# Nanobody substitutions against a Lysinibacillus class I SAM-dependent methyltransferase

An aspartate beside a largely nonpolar patch of strand marked this site on the target, a class I SAM-dependent methyltransferase from Lysinibacillus. The binder was a nanobody (VHH). All structures, and the direction of every change in binding, came from computation and were not checked by experiment.

Target sequence: MKPHNFENNLQTYNNPSDYDALYANYQDDLHYIQRYLGTKKDPIIELACGTGRIAIPLATHGIPVFGIDLHEGMIQHAIEKAQKQNVEVQFIVQDCTQLQLPITTKFMYMTGNSFQHFLTNDSQNALLQSVKKNLQPGGEFLFDTRNTILSELSVIDKYEEQTVTSNGEQRITFHREEYNPVTQILTCHAVHQQGGKIYEDFILLRYTYPLEMMRLLQQNGFDLVHLYGTWQKHEFHAQSPSMIVHVRSL

Starting nanobody: EVQLVESGGGLVQPGGSLTLSCAASGSNFSRYLLAWYRQAPGKKRELVAGINSGGSTNYMDSVKGRFTISRDNAKNSVYLQMNSLRAEDTAVYYCTAGRESPWGPGGPGYWGQGTLVTVSS

Backbone model:
Amino acid sequence: MKPHNFENNLQTYNNPSDYDALYANYQDDLHYIQRYLGTKKDPIIELACGTGRIAIPLATHGIPVFGIDLHEGMIQHAIEKAQKQNVEVQFIVQDCTQLQLPITTKFMYMTGNSFQHFLTNDSQNALLQSVKKNLQPGGEFLFDTRNTILSELSVIDKYEEQTVTSNGEQRITFHREEYNPVTQILTCHAVHQQGGKIYEDFILLRYTYPLEMMRLLQQNGFDLVHLYGTWQKHEFHAQSPSMIVHVRSL
Amino acid sequence: EVQLVESGGGLVQPGGSLTLSCAASGSNFSRYLLAWYRQAPGKKRELVAGINSGGSTNYMDSVKGRFTISRDNAKNSVYLQMNSLRAEDTAVYYCTAGRESPWGPGGPGYWGQGTLVTVSS
Repeated sequence: MKPHNFENNLQTYNNPSDYDALYANYQDDLHYIQRYLGTKKDPIIELACGTGRIAIPLATHGIPVFGIDLHEGMIQHAIEKAQKQNVEVQFIVQDCTQLQLPITTKFMYMTGNSFQHFLTNDSQNALLQSVKKNLQPGGEFLFDTRNTILSELSVIDKYEEQTVTSNGEQRITFHREEYNPVTQILTCHAVHQQGGKIYEDFILLRYTYPLEMMRLLQQNGFDLVHLYGTWQKHEFHAQSPSMIVHVRSL
Repeated sequence: EVQLVESGGGLVQPGGSLTLSCAASGSNFSRYLLAWYRQAPGKKRELVAGINSGGSTNYMDSVKGRFTISRDNAKNSVYLQMNSLRAEDTAVYYCTAGRESPWGPGGPGYWGQGTLVTVSS
């Protein structure tokens, strides 16, 4: 499994700060978690924390946070970012399927659709068992994943984007996404063109159907607390963009 | 592959209202981040409003409380309701579509041809 670089945002052309403001809604998950926690200061664990987009703001409010990511470079950036803000977070490089942490907690979360990087049934089971071992009895786990919308996945999806790097250089990216319904994996292919150079990237994303998810959770000792279609707690339905999955360890 | 066609521009008096529409063709409309940009003569193109796949919206400061962006995924359409129009809102308005990719948020990949809004007495 390759780690997901959640905080790696491409620059927009012409007015990068204006384009970043358009994407400021990437904090919807943070706001959900803040409302859930309220005034509680119990330690929490963030899986796939990246550069600390969620962990750092939560720690600023006095919450002891453990931030876990497999990607060493992401963790190093998160440490530097927290130091510059005079905020203390315990950032740890670990595989989320094999957590060995100094605490158990009442609440863990993994946002940014990072659940989709667990491509196999075995890896999904390993993740959930790892989470369960690090939760106190009755502890809760929150994660999101893209909803399986079959009409969207049934076509080979091609699109492009144009961005301007921090150096002012134009970058054009051609995307192709193709879903394999037997494996439930979306193959995402990107061809980047920048400064006369061509780079190719691939990401594989596993989709999990709603009833499949419920079976997976039950088999790993979790009860469903909430299933929402958006971070604004809209009721989940077939065309919801996401599954926001909130569960409790049995 | 998305094609975008704007409509609804025109001449309107200060204080008036106008609704811009953008019809999209192509698949997976619900997965797109949709936005309106505008460009006044001799000025840089600027972001006016955006709406993501989950329905969350953002607005530039000068239009907050006056403009409302919305989307209708069943009709593959995005709208900009413009109220309390001012002379400074005069511009060509562009509908845009971009995808949040697995590598993060991307820039707009598709642009409409634009529709002119003129606010003049």

Residues were numbered sequentially along each chain, without an antibody scheme. At the start, the binder's CDR1 faced target E152, D157 and E177, and CDR2 lay by target N25 and D28. CDR3 reached from the strand patch, with its aspartate D201, to target Y19, Y23 and Y26. Each design was made from and compared with the best so far, called the working design.

1. G50→M + G107→I. Binder G50 in CDR2 grazed target L22, and the backbone of G107 in CDR3 hydrogen-bonded to target Y19. Predicted affinity stayed about level, and neither substitution was kept. In a shifted pose, M50 met target L22, Y23 and Y26, and I107 met target L10 and Q162. Lost polar links to target Q232 and E177 may have offset the added packing.

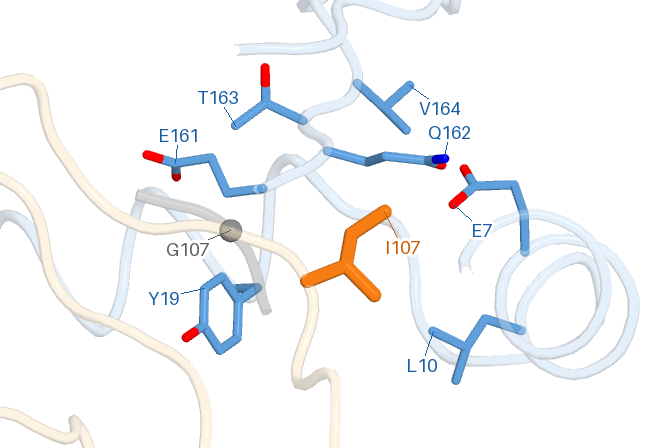
G107→I, with the old residue in gray, the new side chain in orange and target residues, including L10, Y19 and Q162, in blue. Only one of the repeated predictions is pictured each time, with dashes for its possible hydrogen bonds; the discussion ignores those that don't recur across predictions.

2. L33→I + P105→K. Binder L33 in CDR1 rested on target Y23, and P105 in CDR3 on target Y23 and Y26. The pair was expected to make little difference and was set aside. I33 added target L22 while K105 gave up target Y26, perhaps an even trade.

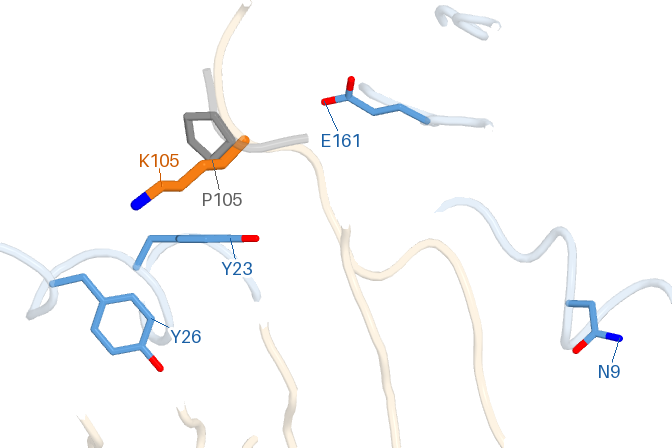
P105→K with target Y23, Y26 and E161.

3. G98→E. Binder G98 in CDR3 had no consistent contact with the target. Predicted affinity rose, and this became the working design. E98 lay against target Y19 and hydrogen-bonded to both Y19 and Y23, probably helping because a carboxylate accepts hydrogen bonds well from tyrosine hydroxyls. The pose also shifted, bringing binder L33 and N58 onto target Y26.

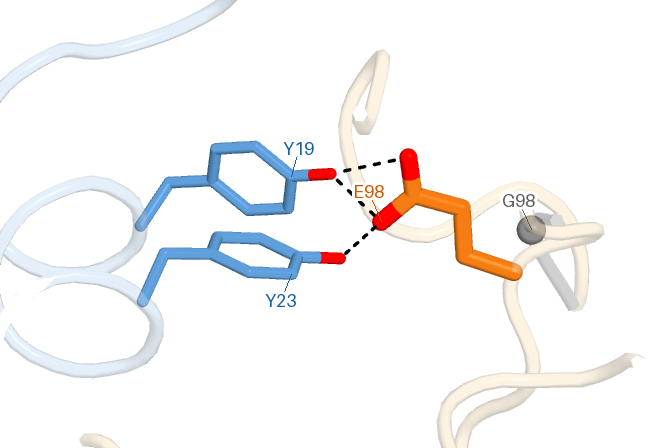
G98→E with target Y19 and Y23.

4. N52→T + G104→D. Binder N52 in CDR2 leaned on target Y26, while G104 in CDR3 only brushed target E161. This design was expected to be a weaker binder and was dropped. The pose moved, with T52 still on target Y26. D104 formed a salt bridge with target R171 but also approached target D18, and binder P102 left target C188. Repulsion between the acids may have contributed, though neither substitution was tested alone.

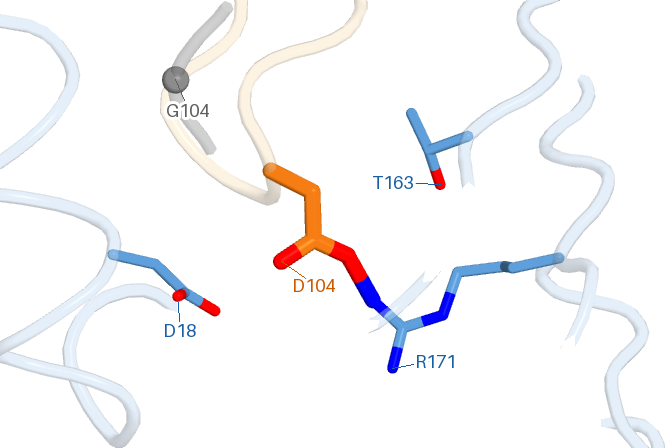
G104→D with target D18, T163 and R171, the old binder laid onto the new pose.

5. N52→M + P102→V. Binder N52 touched target Y26, and P102 in CDR3 sat against target C188 and I203. Predicted affinity fell sharply, and the working design stood. M52 found no stable partner, and binder L33 and N58 also lost target Y26. V102 kept target C188 but exchanged I203 for L205. Either the loosened packing around the tyrosine or the loss of proline's rigidity could have been responsible.

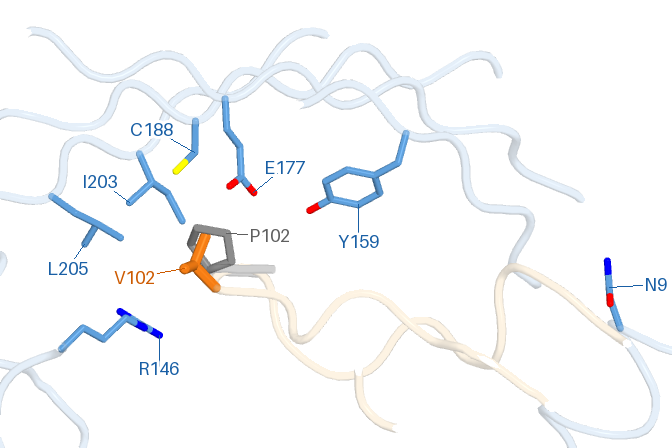
P102→V with target C188, I203 and L205.

6. G55→N + W103→S. The backbone of binder G55 in CDR2 hydrogen-bonded to target Q232. Binder W103 in CDR3 covered target H175, C188 to A190 and D201 to I203, with a hydrogen bond to D201. The pair was expected to hurt greatly and was discarded. The nanobody could not be placed reliably on the target, so there were no new contacts to interpret.

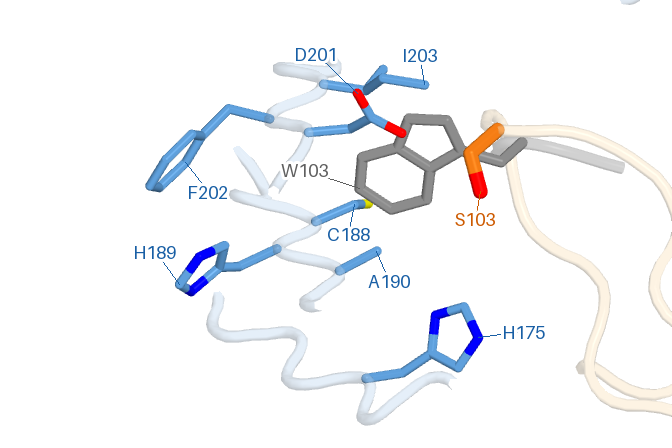
W103→S with target H175, C188, A190, D201 and I203.

7. W103→S. The binder tryptophan on the strand patch was now replaced alone. Predicted affinity again fell steeply, and W103 stayed. No dependable pose emerged, so this substitution was enough to reproduce the result of design 6. Serine was presumably far too small to cover the surface that the indole ring had buried.

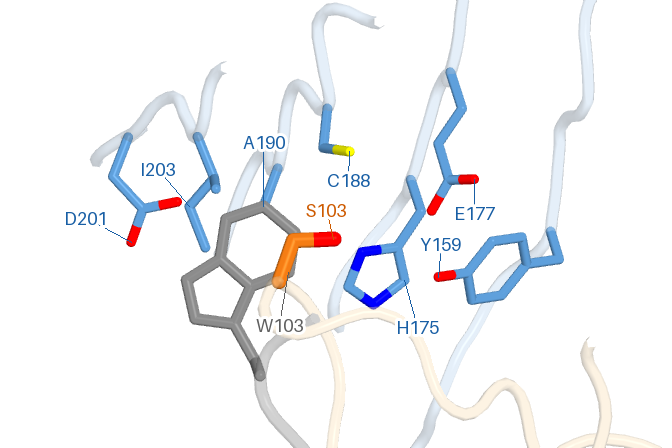
W103→S with target Y159, H175, C188 and D201.

8. S101→N + W103→R. In CDR3, binder S101 touched target Y159, and W103 lay across the strand patch. The result was expected to be a much weaker binder and was not kept. In a shifted pose, N101 made only glancing contacts. R103 formed a salt bridge with target D201, hydrogen-bonded to the target backbone and touched A190 and I203. Charge pairing apparently could not replace a broad aromatic face, although N101 may have shared the cost.

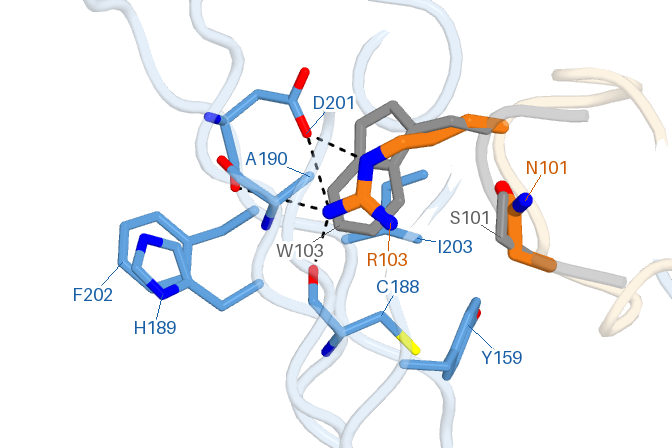
S101→N + W103→R with target Y159, C188, A190, D201 and I203.

9. W103→G + P105→Y. Binder W103 occupied the strand patch, and P105 rested on target Y23. Predicted affinity fell a long way, and both substitutions were dropped. The modelled placement was too uncertain to give contacts. An aromatic ring two positions along did not appear to make up for the missing tryptophan.

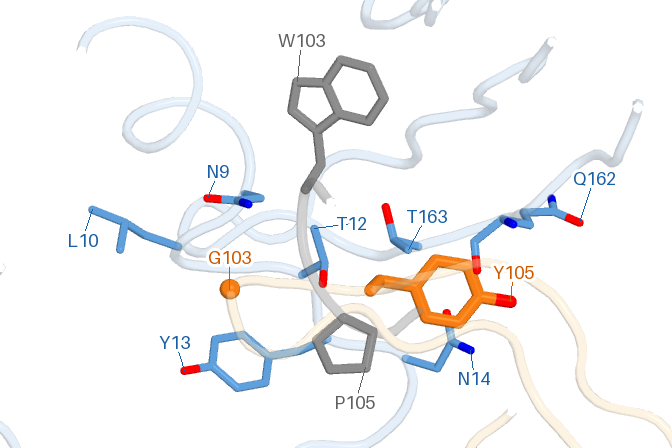
W103→G + P105→Y laid onto the earlier design's pose, with target T12, Y13, Q162 and T163.

10. L33→I + S101→K. Binder L33 contacted target Y23 and Y26, and S101 contacted target Y159. Together the substitutions were expected to hurt, and the working design was unchanged. K101 reached target Y159 and E161, but the pose shifted and binder I33 and N52 both lost target Y26, a possible cause. L33→I had been tolerated in design 2, but with a different partner and background, so the lysine could not be singled out.

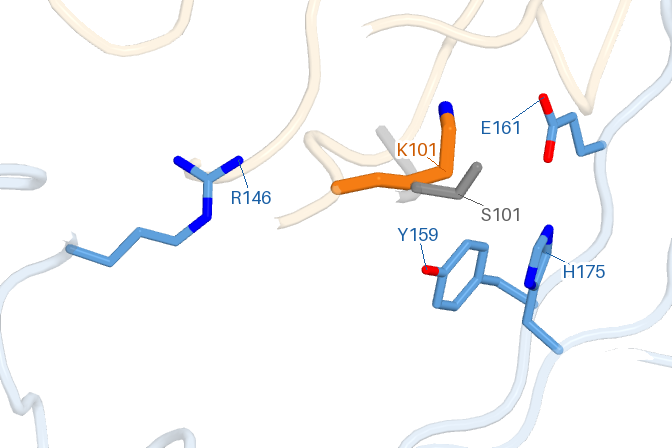
S101→K with target Y159, E161 and H175.

11. W103→G + P105→K. Binder W103 spanned the patch around target A190, and P105 met target Y23. This design was expected to be a far weaker binder and was set aside. It had no trustworthy pose. P105→K had been tolerated in design 2, making removal of the tryptophan the likelier cause.

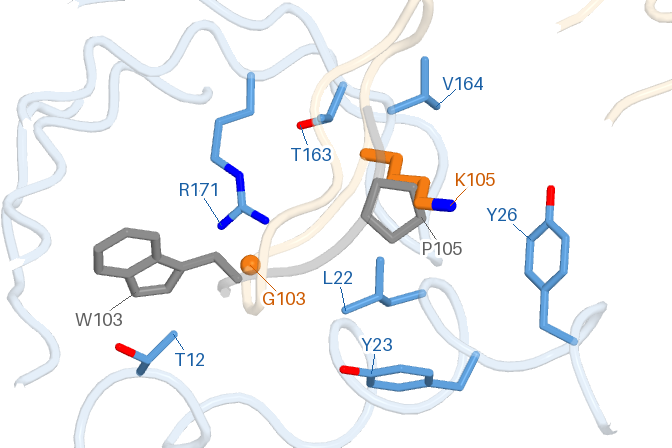
W103→G + P105→K with target L22, Y23, Y26 and T163.

12. G106→R. Binder G106 in CDR3 lightly touched target Y19 and E161 to T163. Predicted affinity fell, so the glycine stayed. R106 formed a salt bridge with target E161 but came close to target R171. Repulsion there, or the loss of glycine's backbone freedom, may have outweighed the new ion pair.

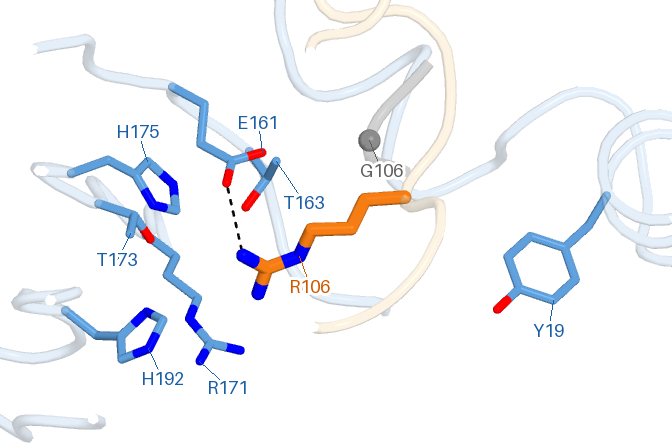
G106→R with target E161, T163 and R171.

13. G55→L + T57→R. In CDR2, the backbones of binder G55 and T57 hydrogen-bonded to target Q232 and D28, respectively. The pair was expected to help and joined E98 in the working design. L55 kept its backbone bond and settled against target T230 and P241, whereas R57 only skimmed target N25, Y26 and D28. The new nonpolar packing seemed the likelier source of the gain, though the substitutions came together.

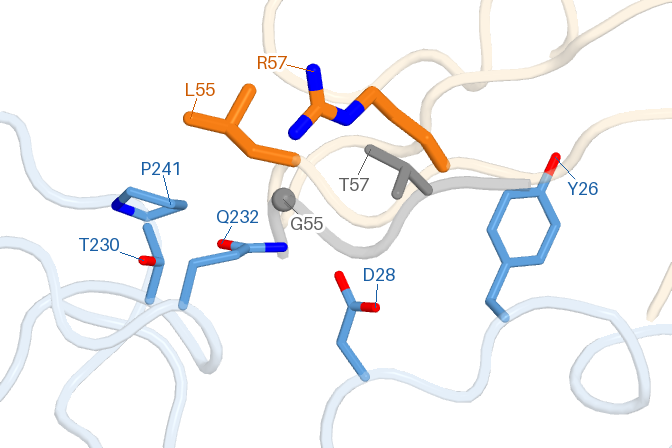
G55→L + T57→R with target D28, T230, Q232 and P241.

14. L55→Y + P105→G. Binder L55 lay on target T230 and P241, and P105 now sat against target A21 and L22. Predicted affinity rose again, and both substitutions were carried forward. Y55 preserved the leucine's contacts, while G105 made little contact. Binder R57 gained a salt bridge to target D28, and the backbone of binder S53 bonded to target R146. A flat ring against the target proline, a more flexible CDR3, or both may have improved the fit.

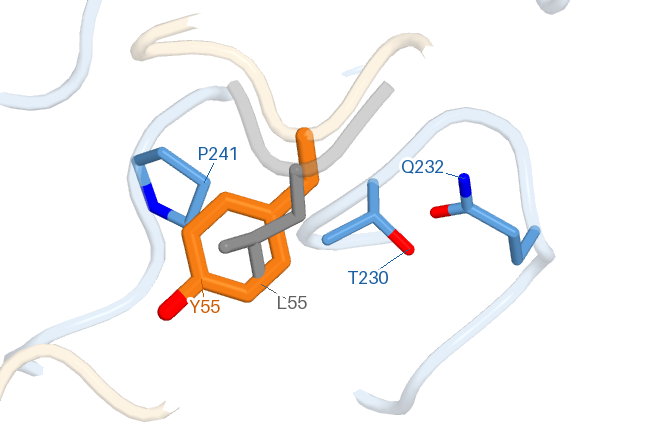
L55→Y with target T230, Q232 and P241.

15. R57→T. Binder R57 held target D28 through a salt bridge and a backbone hydrogen bond, and touched target Q232. Predicted affinity was essentially unchanged, and the working design retained arginine. T57 made only faint contacts, while binder S56 exchanged a hydrogen bond for packing against target Y26 and D28. The salt bridge thus seemed to add little overall, consistent with position 55 having driven the gain in design 13.

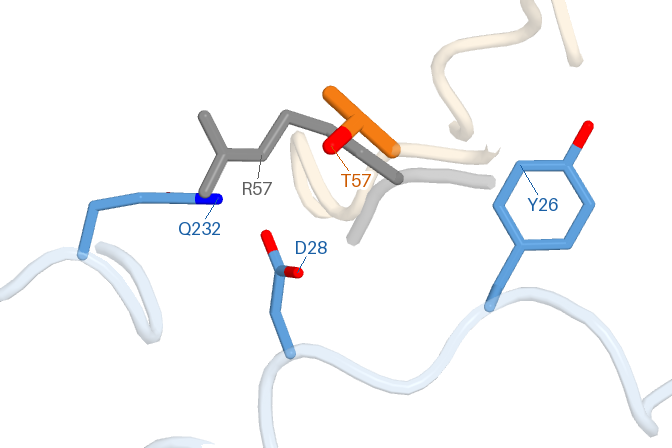
R57→T with target Y26, D28 and Q232.

16. G54→A. Binder G54 in CDR2 lay just within reach of target R146, P241 and S242. The substitution was expected neither to help nor to hurt, and was not adopted. A54 brushed the same residues, suggesting that the added methyl group neither clashed nor buried much surface.

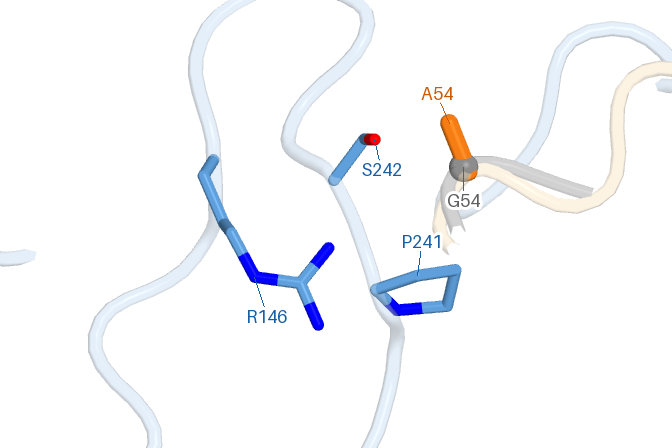
G54→A with target R146, P241 and S242.

Design 14 was the best overall and was expected to be a much stronger binder than the start. It carried G55→Y + T57→R + G98→E + P105→G, and its interface was predicted with confidence.

Final nanobody: EVQLVESGGGLVQPGGSLTLSCAASGSNFSRYLLAWYRQAPGKKRELVAGINSGYSRNYMDSVKGRFTISRDNAKNSVYLQMNSLRAEDTAVYYCTAERESPWGGGGPGYWGQGTLVTVSS

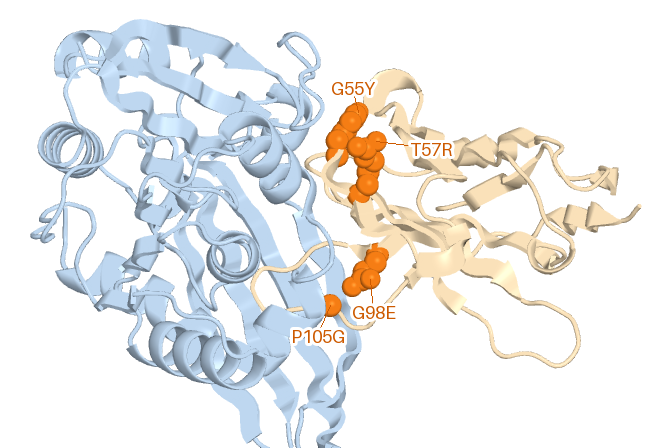
The whole final complex, with the target in pale blue, the binder in pale orange and the side chains that differ from the start as orange spheres.

Above all, the predictions favored tryptophan at binder position 103, covering the strand patch and hydrogen-bonding to target D201. Every design with serine, glycine or arginine there fared far worse. They also favored a large leucine or tyrosine side chain at binder 55, against target T230 and P241, although neither was tested alone. Glutamate at binder 98 was expected to help by itself, but its bonds to target Y19 and Y23 were not among the final contacts.

In the final model, binder L33, N52 and N58 gathered around target Y26, and P102 rested on target C188 and I203. Binder R31 and R99, which were never varied, supplied positive charge to target E152, D157 and E177. Binder positions 54 and 57 appeared more tolerant, and 105 accepted glycine.

Beyond preserving the tryptophan, the predictions argued against stripping several contacts from target Y26, and for caution with charges at binder 104 and 106, where each new salt bridge came with a like charge nearby.